The target is a Ligilactobacillus protein that stimulates FtsZ polymerization and forms part of the cell-division Z-ring. Its binding site combines beta strands with neighbouring helices, where hydrophobic and charged residues lie side by side.

Target sequence: MAANKKRFKLKIANKNYVVIGDSTPEHMRAVSHLVNEQLTEIMSENVSREDAAVLLAINAVSDQLRKQKELDDIKDKKSHDGEQ

Starting minibinder: SEEEEEVEEEDDDDDDGKTPVIDVSGFGGSELSDEVYTVAIALNLVVDDPNADLDYVVRALYSLADLIPDPEQRALLRRAIEVHASQAYALRS

In silico complex, binder last:
């Protein structure tokens, strides 16, 4: 079941992009919406394009680290509890 | 009929080549897929502004990826940065 590349037309920061990937349309819409919300908030602060790009990436990595910590905490709790 | 975003058939025109293409296929569509897409978009924001310091952003992205403790996830995000940064530098030429 090889990866099936799909093309998505997305609008980010008032510019159109074609994204090619393995994700579902539903997931791509959610990501696009999240990124646009973050960019709207960041750019309302008169931030340079460089800083906006870095802040967007900080949010993404911070979210990944938080999700990983939550998974680790669940694992610890279940191990302590005898793994129900 | 509603405007559901279906997977579009790629047998149409590629447009006149003015629409940026972000290719994130090959990253597995895993739990990092959001991070890969965000990195690609971040680099394209910088390319869109010719006065923006691309080197600065690329270095910052690598530093952020290195915060990820899982080596496979870290390597995957670093590869995404490398691919999209290479495209960004080429577009700036």
């Amino acid at each position: 079941m090889a990866a099936n590349k799909k093309r998505f037309k997305l609008k980010i920061a008032n510019k159109n992009y074609v994204v090619i990937g393995d994700s579902t349309p539903e997931h791509m819409r959610a990501v696009s919406h999240l990124v646009n919300e973050q960019l709207t908030e960041i750019m309302s602060e008169n931030v340079s394009r460089e800083d906006a790009a870095v802040l967007l990436a900080i949010n993404a990595v911070s979210d990944q680290l938080r999700k990983q910590k939550e998974l680790d905490d669940i694992k610890d709790k279940k191990s302590h509890d005898g793994e129900q | 009929s509603e405007e559901e975003e279906e997977v579009e058939e790629e047998d149409d025109d590629d447009d006149d080549g003015k629409t940026p293409v972000i290719d994130v296929s090959g990253f597995g569509g895993s739990e990092l897929s959001d991070e890969v897409y965000t990195v690609a978009i971040a680099l394209n924001l910088v390319v869109d502004d010719p006065n923006a310091d691309l080197d600065y952003v690329v270095r910052a992205l690598y530093s952020l990826a290195d915060l990820i403790p899982d080596p496979e996830q870290r390597a995957l995000l670093r590869r995404a940065i490398e691919v999209h940064a290479s495209q960004a530098y080429a577009l700036r030429s």

Every structure and binding outcome here comes from prediction, not measurement. Target residues are always labelled as such; all others are the binder's.

## Trial 1: N44F and S93Q

N44, in helix 1, rests against target Y17, while terminal S93 has no lasting contact. What do N44F and S93Q do? Predicted affinity rises, making this the running best. F44 keeps the same partner and Q93 stays free, so a ring meeting the tyrosine is the likelier cause.

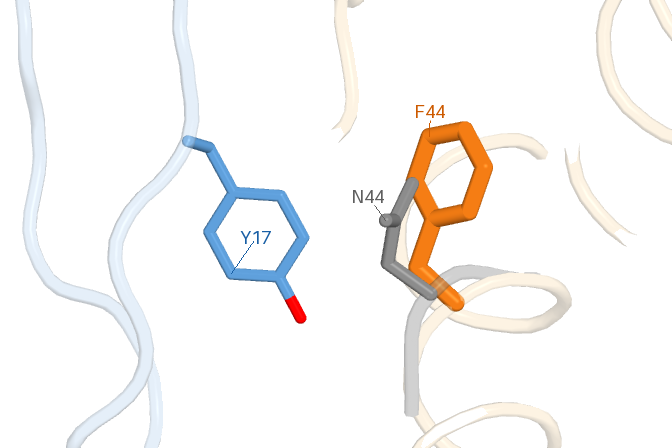
N44F beside target Y17, with the old side chain gray, the new one orange and the target blue. The close-ups each come from a single predicted structure, whose polar contacts are dashed; only those that persist from model to model count as bonds in the text.

## Trial 2: D11T and V21A

What about D11T, in a loop grazing target R7, with V21A, where the binder's strand meets target I20? The pair comes out behind in the prediction. A21 touches target V18 instead, and probably covers the target's strand less well than valine.

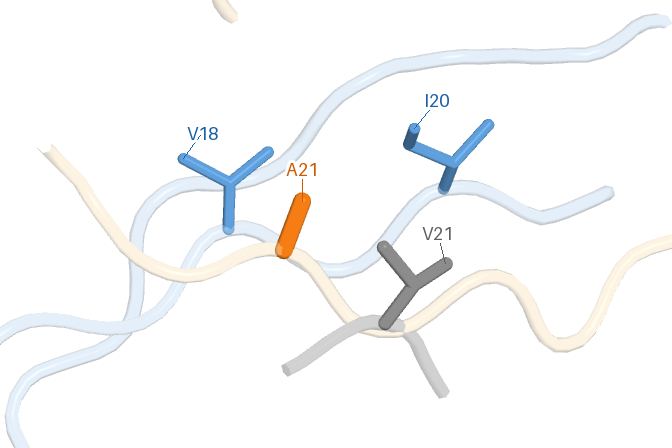
V21A with target V18 and I20.

## Trial 3: E35L, L45F and L61I

In helix 1, E35 touches target A60 and Q64 and pairs with target K67, but sits near the acidic target D63. L45 contacts target L39 and R49, and helix 2's L61 grazes target A57. How do E35L, L45F and L61I fare?

The modelled interface improves, and all three are kept. L35 adds target V61, F45 reaches target A13 and M43, and I61 settles against target A57. More buried hydrophobic surface plausibly helps, though the credit cannot be divided.

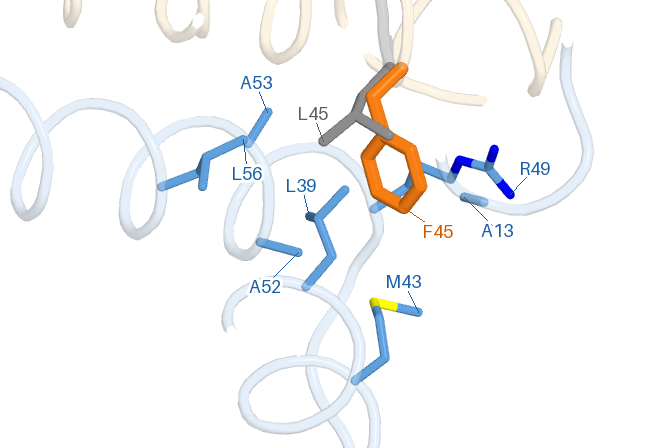
L45F among target A13, L39, M43, R49, A52, A53 and L56.

## Trial 4: E9D, I22L and A52I

Strand residue I22 lies against target Y17 and V19. In the loops, E9 is free and A52 touches target E50. What follows from E9D, I22L and A52I? Predicted affinity falls. L22 keeps its partners and I52 adds target R49, but Y37 loses target L10 and V35. Leucine's different branching may disturb nearby packing.

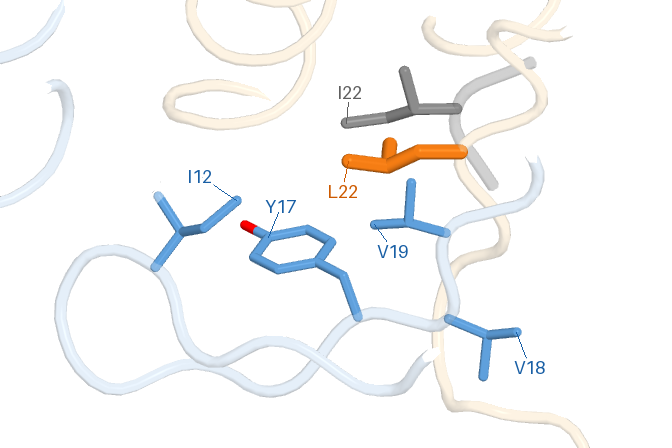
I22L with target I12, Y17, V18 and V19.

## Trial 5: E8Y and A52I

What if A52I, beside target E50, comes instead with E8Y at an unengaged loop position? This is predicted to be neutral, and neither is kept. Y8 finds no partner and I52 again reaches target R49, suggesting that the previous loss came from the other substitutions.

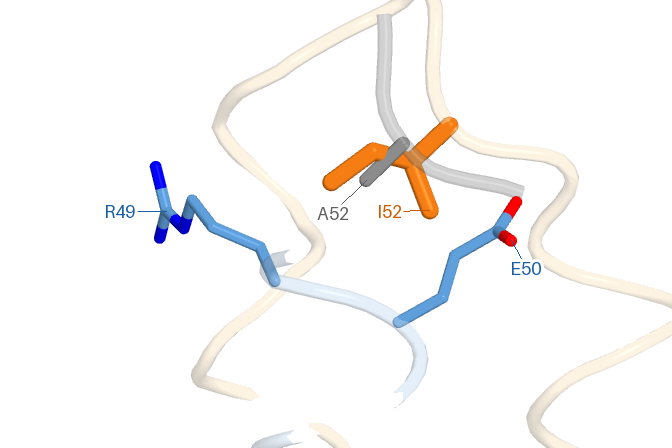
A52I beside target R49 and E50.

## Trial 6: E9K, F45I and D53E

F45 nestles among target A13, L39, M43 and R49, loop residue D53 touches target E50, and E9 is free. Do E9K, F45I and D53E matter? Predicted affinity holds about level, and the running best stands. I45 trades target A13 and M43 for target A53, perhaps a fair exchange.

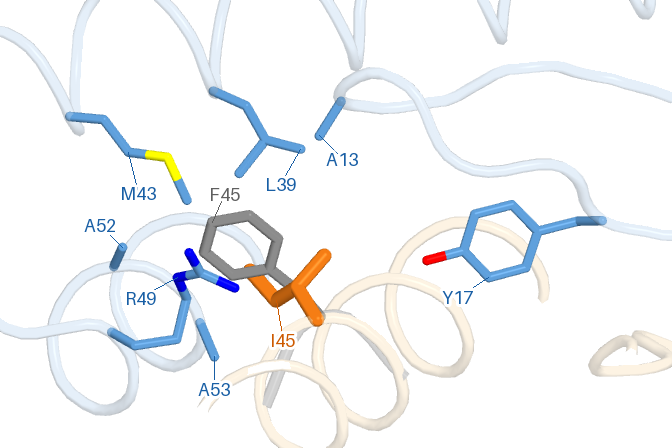
F45I with target residues including A13, L39, M43, R49 and A53.

## Trial 7: D53A, L64M and L67F

D53 meets target E50; along helix 2, L64 covers target A57 and I58, and L67 covers target V61. How do D53A, L64M and L67F compare? They come out far behind in the prediction. The binder cannot be placed reliably, so contacts offer no explanation, though the reshaped side chains may fit the target's helix poorly.

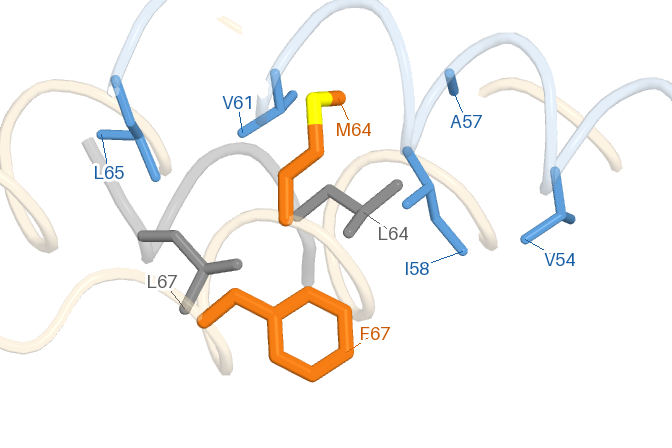
L64M and L67F laid onto the earlier pose, near target V54, A57, I58, V61 and L65.

## Trial 8: A42V and F45L

A42, in helix 1, faces target A53, while F45 reaches target A13 and M43. What do A42V and F45L bring? The modelled interface deteriorates. L45 loses both those partners, and V42 extends to target L56 and A57. Since isoleucine shed the same contacts without evident cost, crowding by valine is a reasonable suspect.

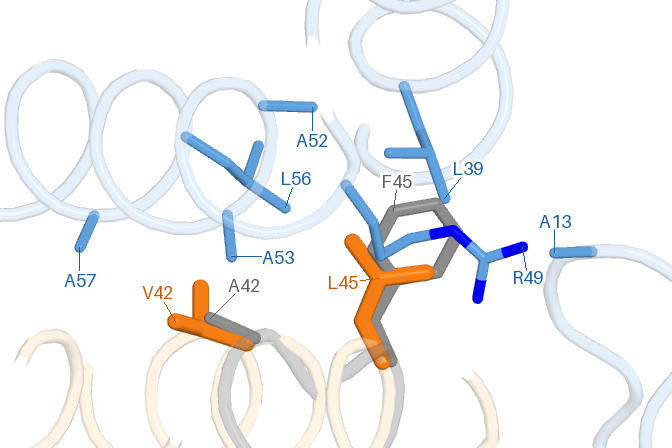
F45L and A42V with target residues including L39, R49, A53, L56 and A57.

## Trial 9: L32Y and F44V

In helix 1, L32 brushes target Q64 and F44 leans on target Y17. Where do L32Y and F44V lead? They are expected to reduce affinity. Y32 engages target Q64 more fully and V44 still touches target Y17, but valine probably covers that ring less well.

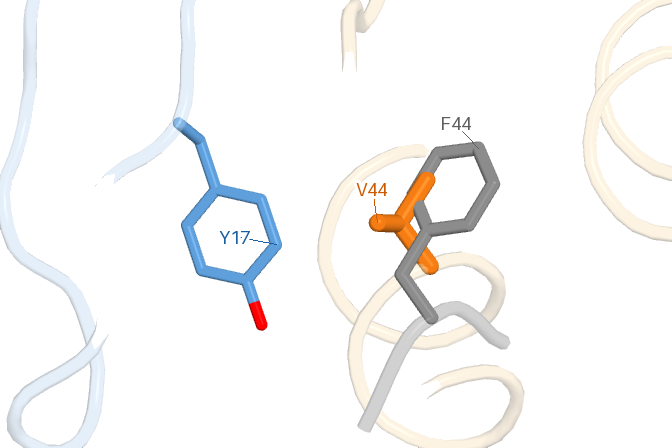
F44V beside target Y17.

## Trial 10: I22K and F45Y

I22 lies against target Y17 and V19, and F45 against target L39 and M43. What happens with I22K and F45Y? Predicted affinity falls sharply. K22 keeps its backbone hydrogen bonds but loses its side-chain packing, and Y45 loses target M43. A charge and a hydroxyl may both be costly in these hydrophobic surroundings.

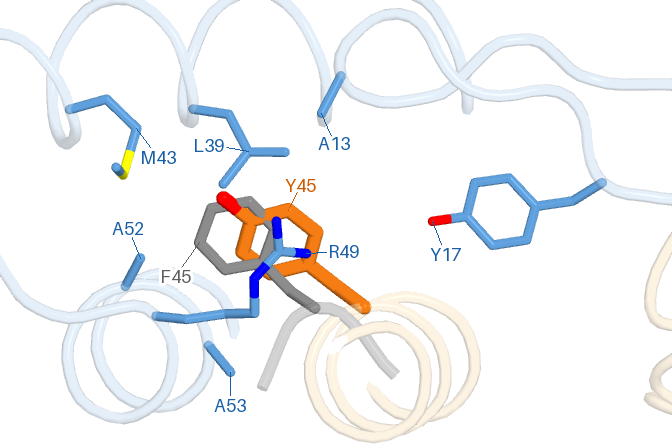
F45Y with target residues including A13, L39, M43 and R49.

## Trial 11: E9Q and P20F

P20, just before the strand, touches target K15 and Y17, while E9 is free. How do E9Q and P20F perform? They are predicted to be deleterious. F20 adds a backbone hydrogen bond to target N16, but V21 loses target I20. Proline's rigidity may help position the strand.

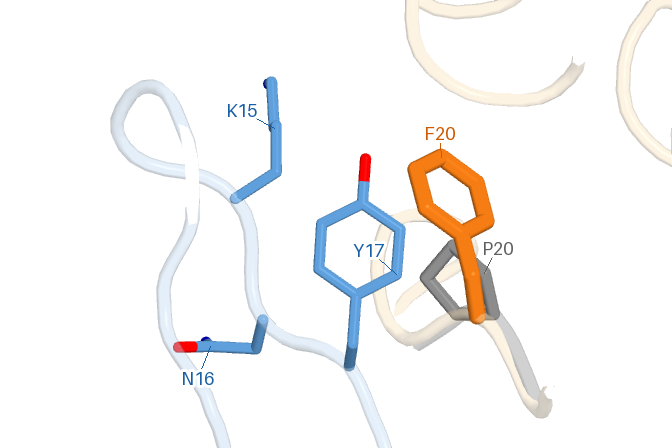
P20F with target K15, N16 and Y17.

## Trial 12: A42E and I68V

A42 faces target A53, and loop residue I68 skims target V61, Q64 and L65. What of A42E and I68V? The modelled interface deteriorates badly. V68 only grazes target L65, while E42 reaches target L56 and hydrogen-bonds to the backbone of target A57. That bond probably cannot repay burying a larger, charged side chain.

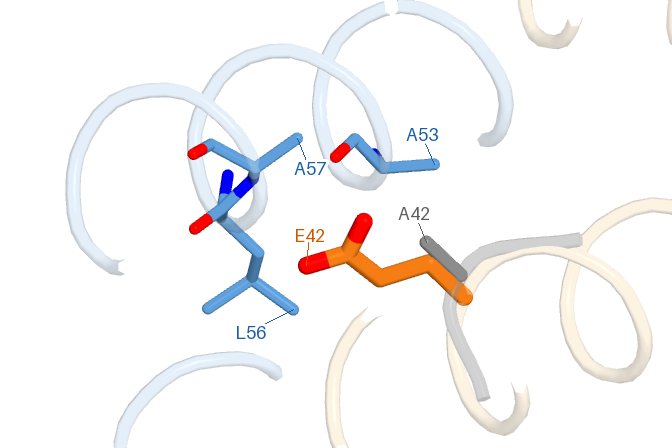
A42E against target A53, L56 and A57.

## Trial 13: I22F and D48W

I22 contacts target Y17 and V19, and helix 1's D48 forms salt bridges with target K15 and R49. What do I22F and D48W change? Predicted affinity drops. The salt bridges vanish, and although F22 keeps its partners, Y37 loses target L10 and V35. Either loss could be responsible.

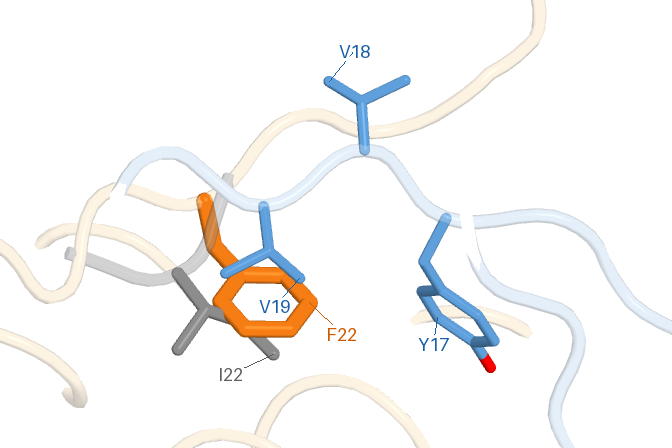
I22F with target Y17, V18 and V19.

## Trial 14: D48E, A60E and L67K

D48 pairs with target K15 and R49, while helix 2's A60 and L67 touch target V54 and V61 respectively. How do D48E, A60E and L67K fare? They draw roughly level in the prediction and are not kept. E48 retains the bridge to target K15, E60 still meets target V54, and K67 only brushes target L65. These positions may be exposed enough to accept charge.

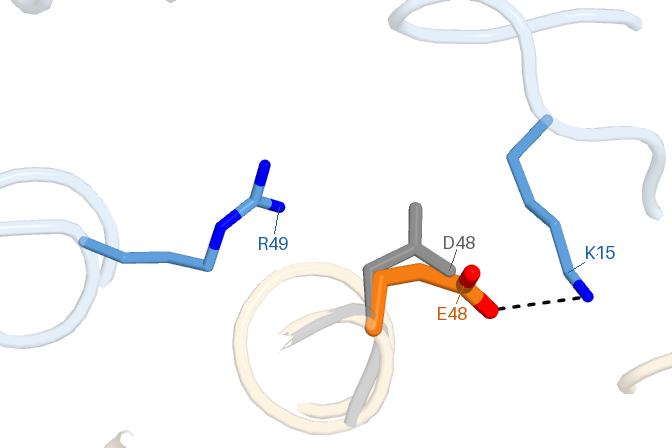
D48E beside target K15 and R49.

## Trial 15: L35R and Y56K

L35 covers target A60, V61 and Q64. Y56, in helix 2, touches target E50 and V54 and hydrogen-bonds to target D51. What do L35R and Y56K offer? They are expected to reduce affinity greatly. R35 forms a salt bridge with target D63, and K56 with target E50, but they give up target V61 and V54. Hydrophobic contact seems worth more here than charge pairing.

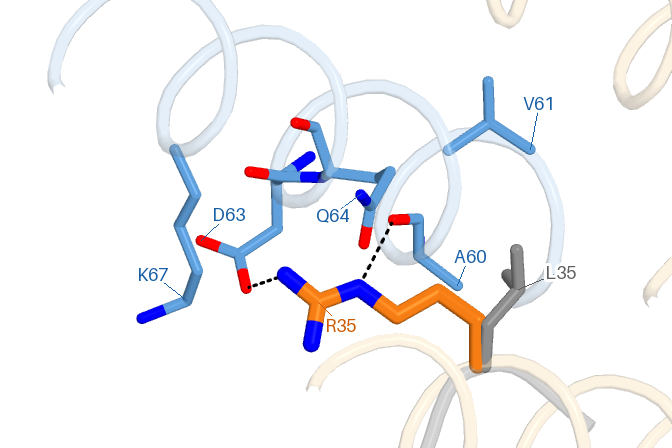
L35R among target A60, V61, D63, Q64 and K67.

## Trial 16: E9I and E10I

Neither E9 nor E10, in the acidic N-terminal loop, holds on to the target. What comes of E9I and E10I? The pair is predicted to be beneficial and joins the running best. I9 contacts target F8 and P25, while I10 lies against target R7 and K9, pairing backbones with the former. Isoleucine favors extended chains, which may help this loop settle along the target's strand.

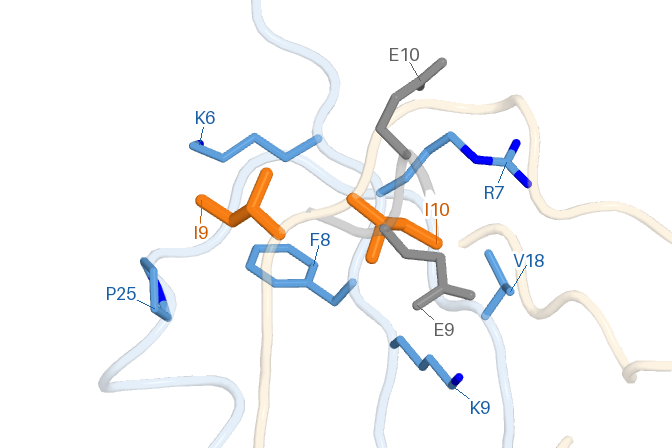
E9I and E10I near target R7, F8, K9 and P25, with the old binder laid onto the new pose.

## Trial 17: S25E, A42M and A52N

S25, just past the strand, touches target K5 and pairs backbones with target I20. A42 faces target A53, and A52 meets target E50. How do S25E, A42M and A52N turn out? Predicted affinity falls steeply. E25 gains a salt bridge to target K5 but loses the backbone bond, M42 reaches target L39 and L56, and N52 adds target R49. Frayed pairing and crowding at position 42 are both plausible causes.

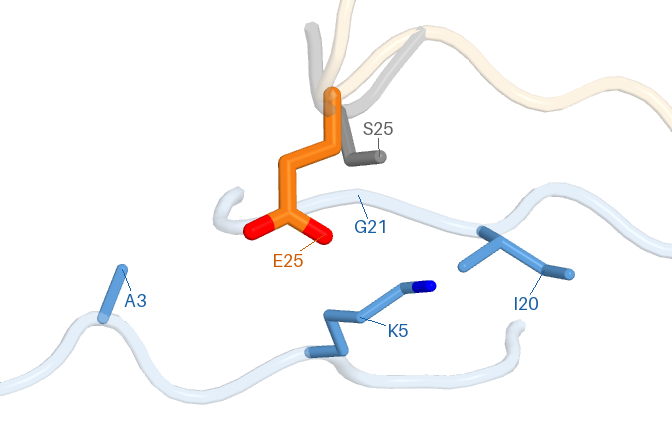
S25E with target A3, K5, I20 and G21.

## The final design

The best design comes from trial 16 and is far ahead of the start in the prediction. It carries E9I, E10I, E35L, N44F, L45F, L61I and S93Q.

Final sequence: SEEEEEVEIIDDDDDDGKTPVIDVSGFGGSELSDLVYTVAIALFFVVDDPNADLDYVVRAIYSLADLIPDPEQRALLRRAIEVHASQAYALRQ

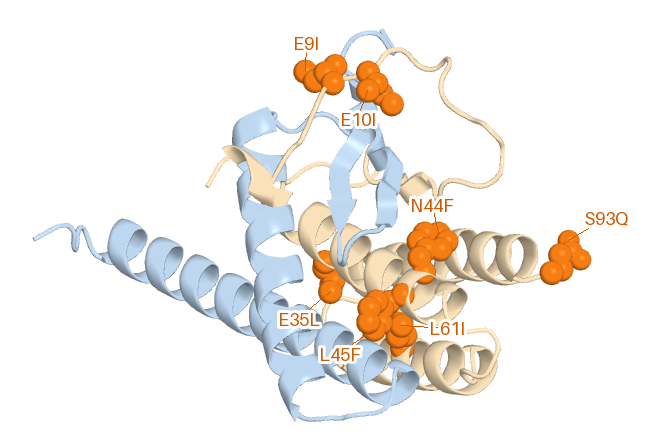
The final complex, with the target pale blue, the binder pale orange and substituted side chains as orange spheres.

The predictions favor a binder that pairs its backbone with the target's strands, through positions 8, 10 and 20 to 25, and covers the target's helices with hydrophobic side chains. Because substitutions came in groups, individual preferences are inferences: isoleucine at 9, 10 and 22, proline at 20, valine at 21, leucine at 35, phenylalanine at 44, and phenylalanine or perhaps isoleucine at 45. Y37, I61 and L64 add further packing, and an acid at 48 complements target K15.

They disfavor enlarging A42, replacing I22, and trading hydrophobic contact at 35 and 56 for salt bridges.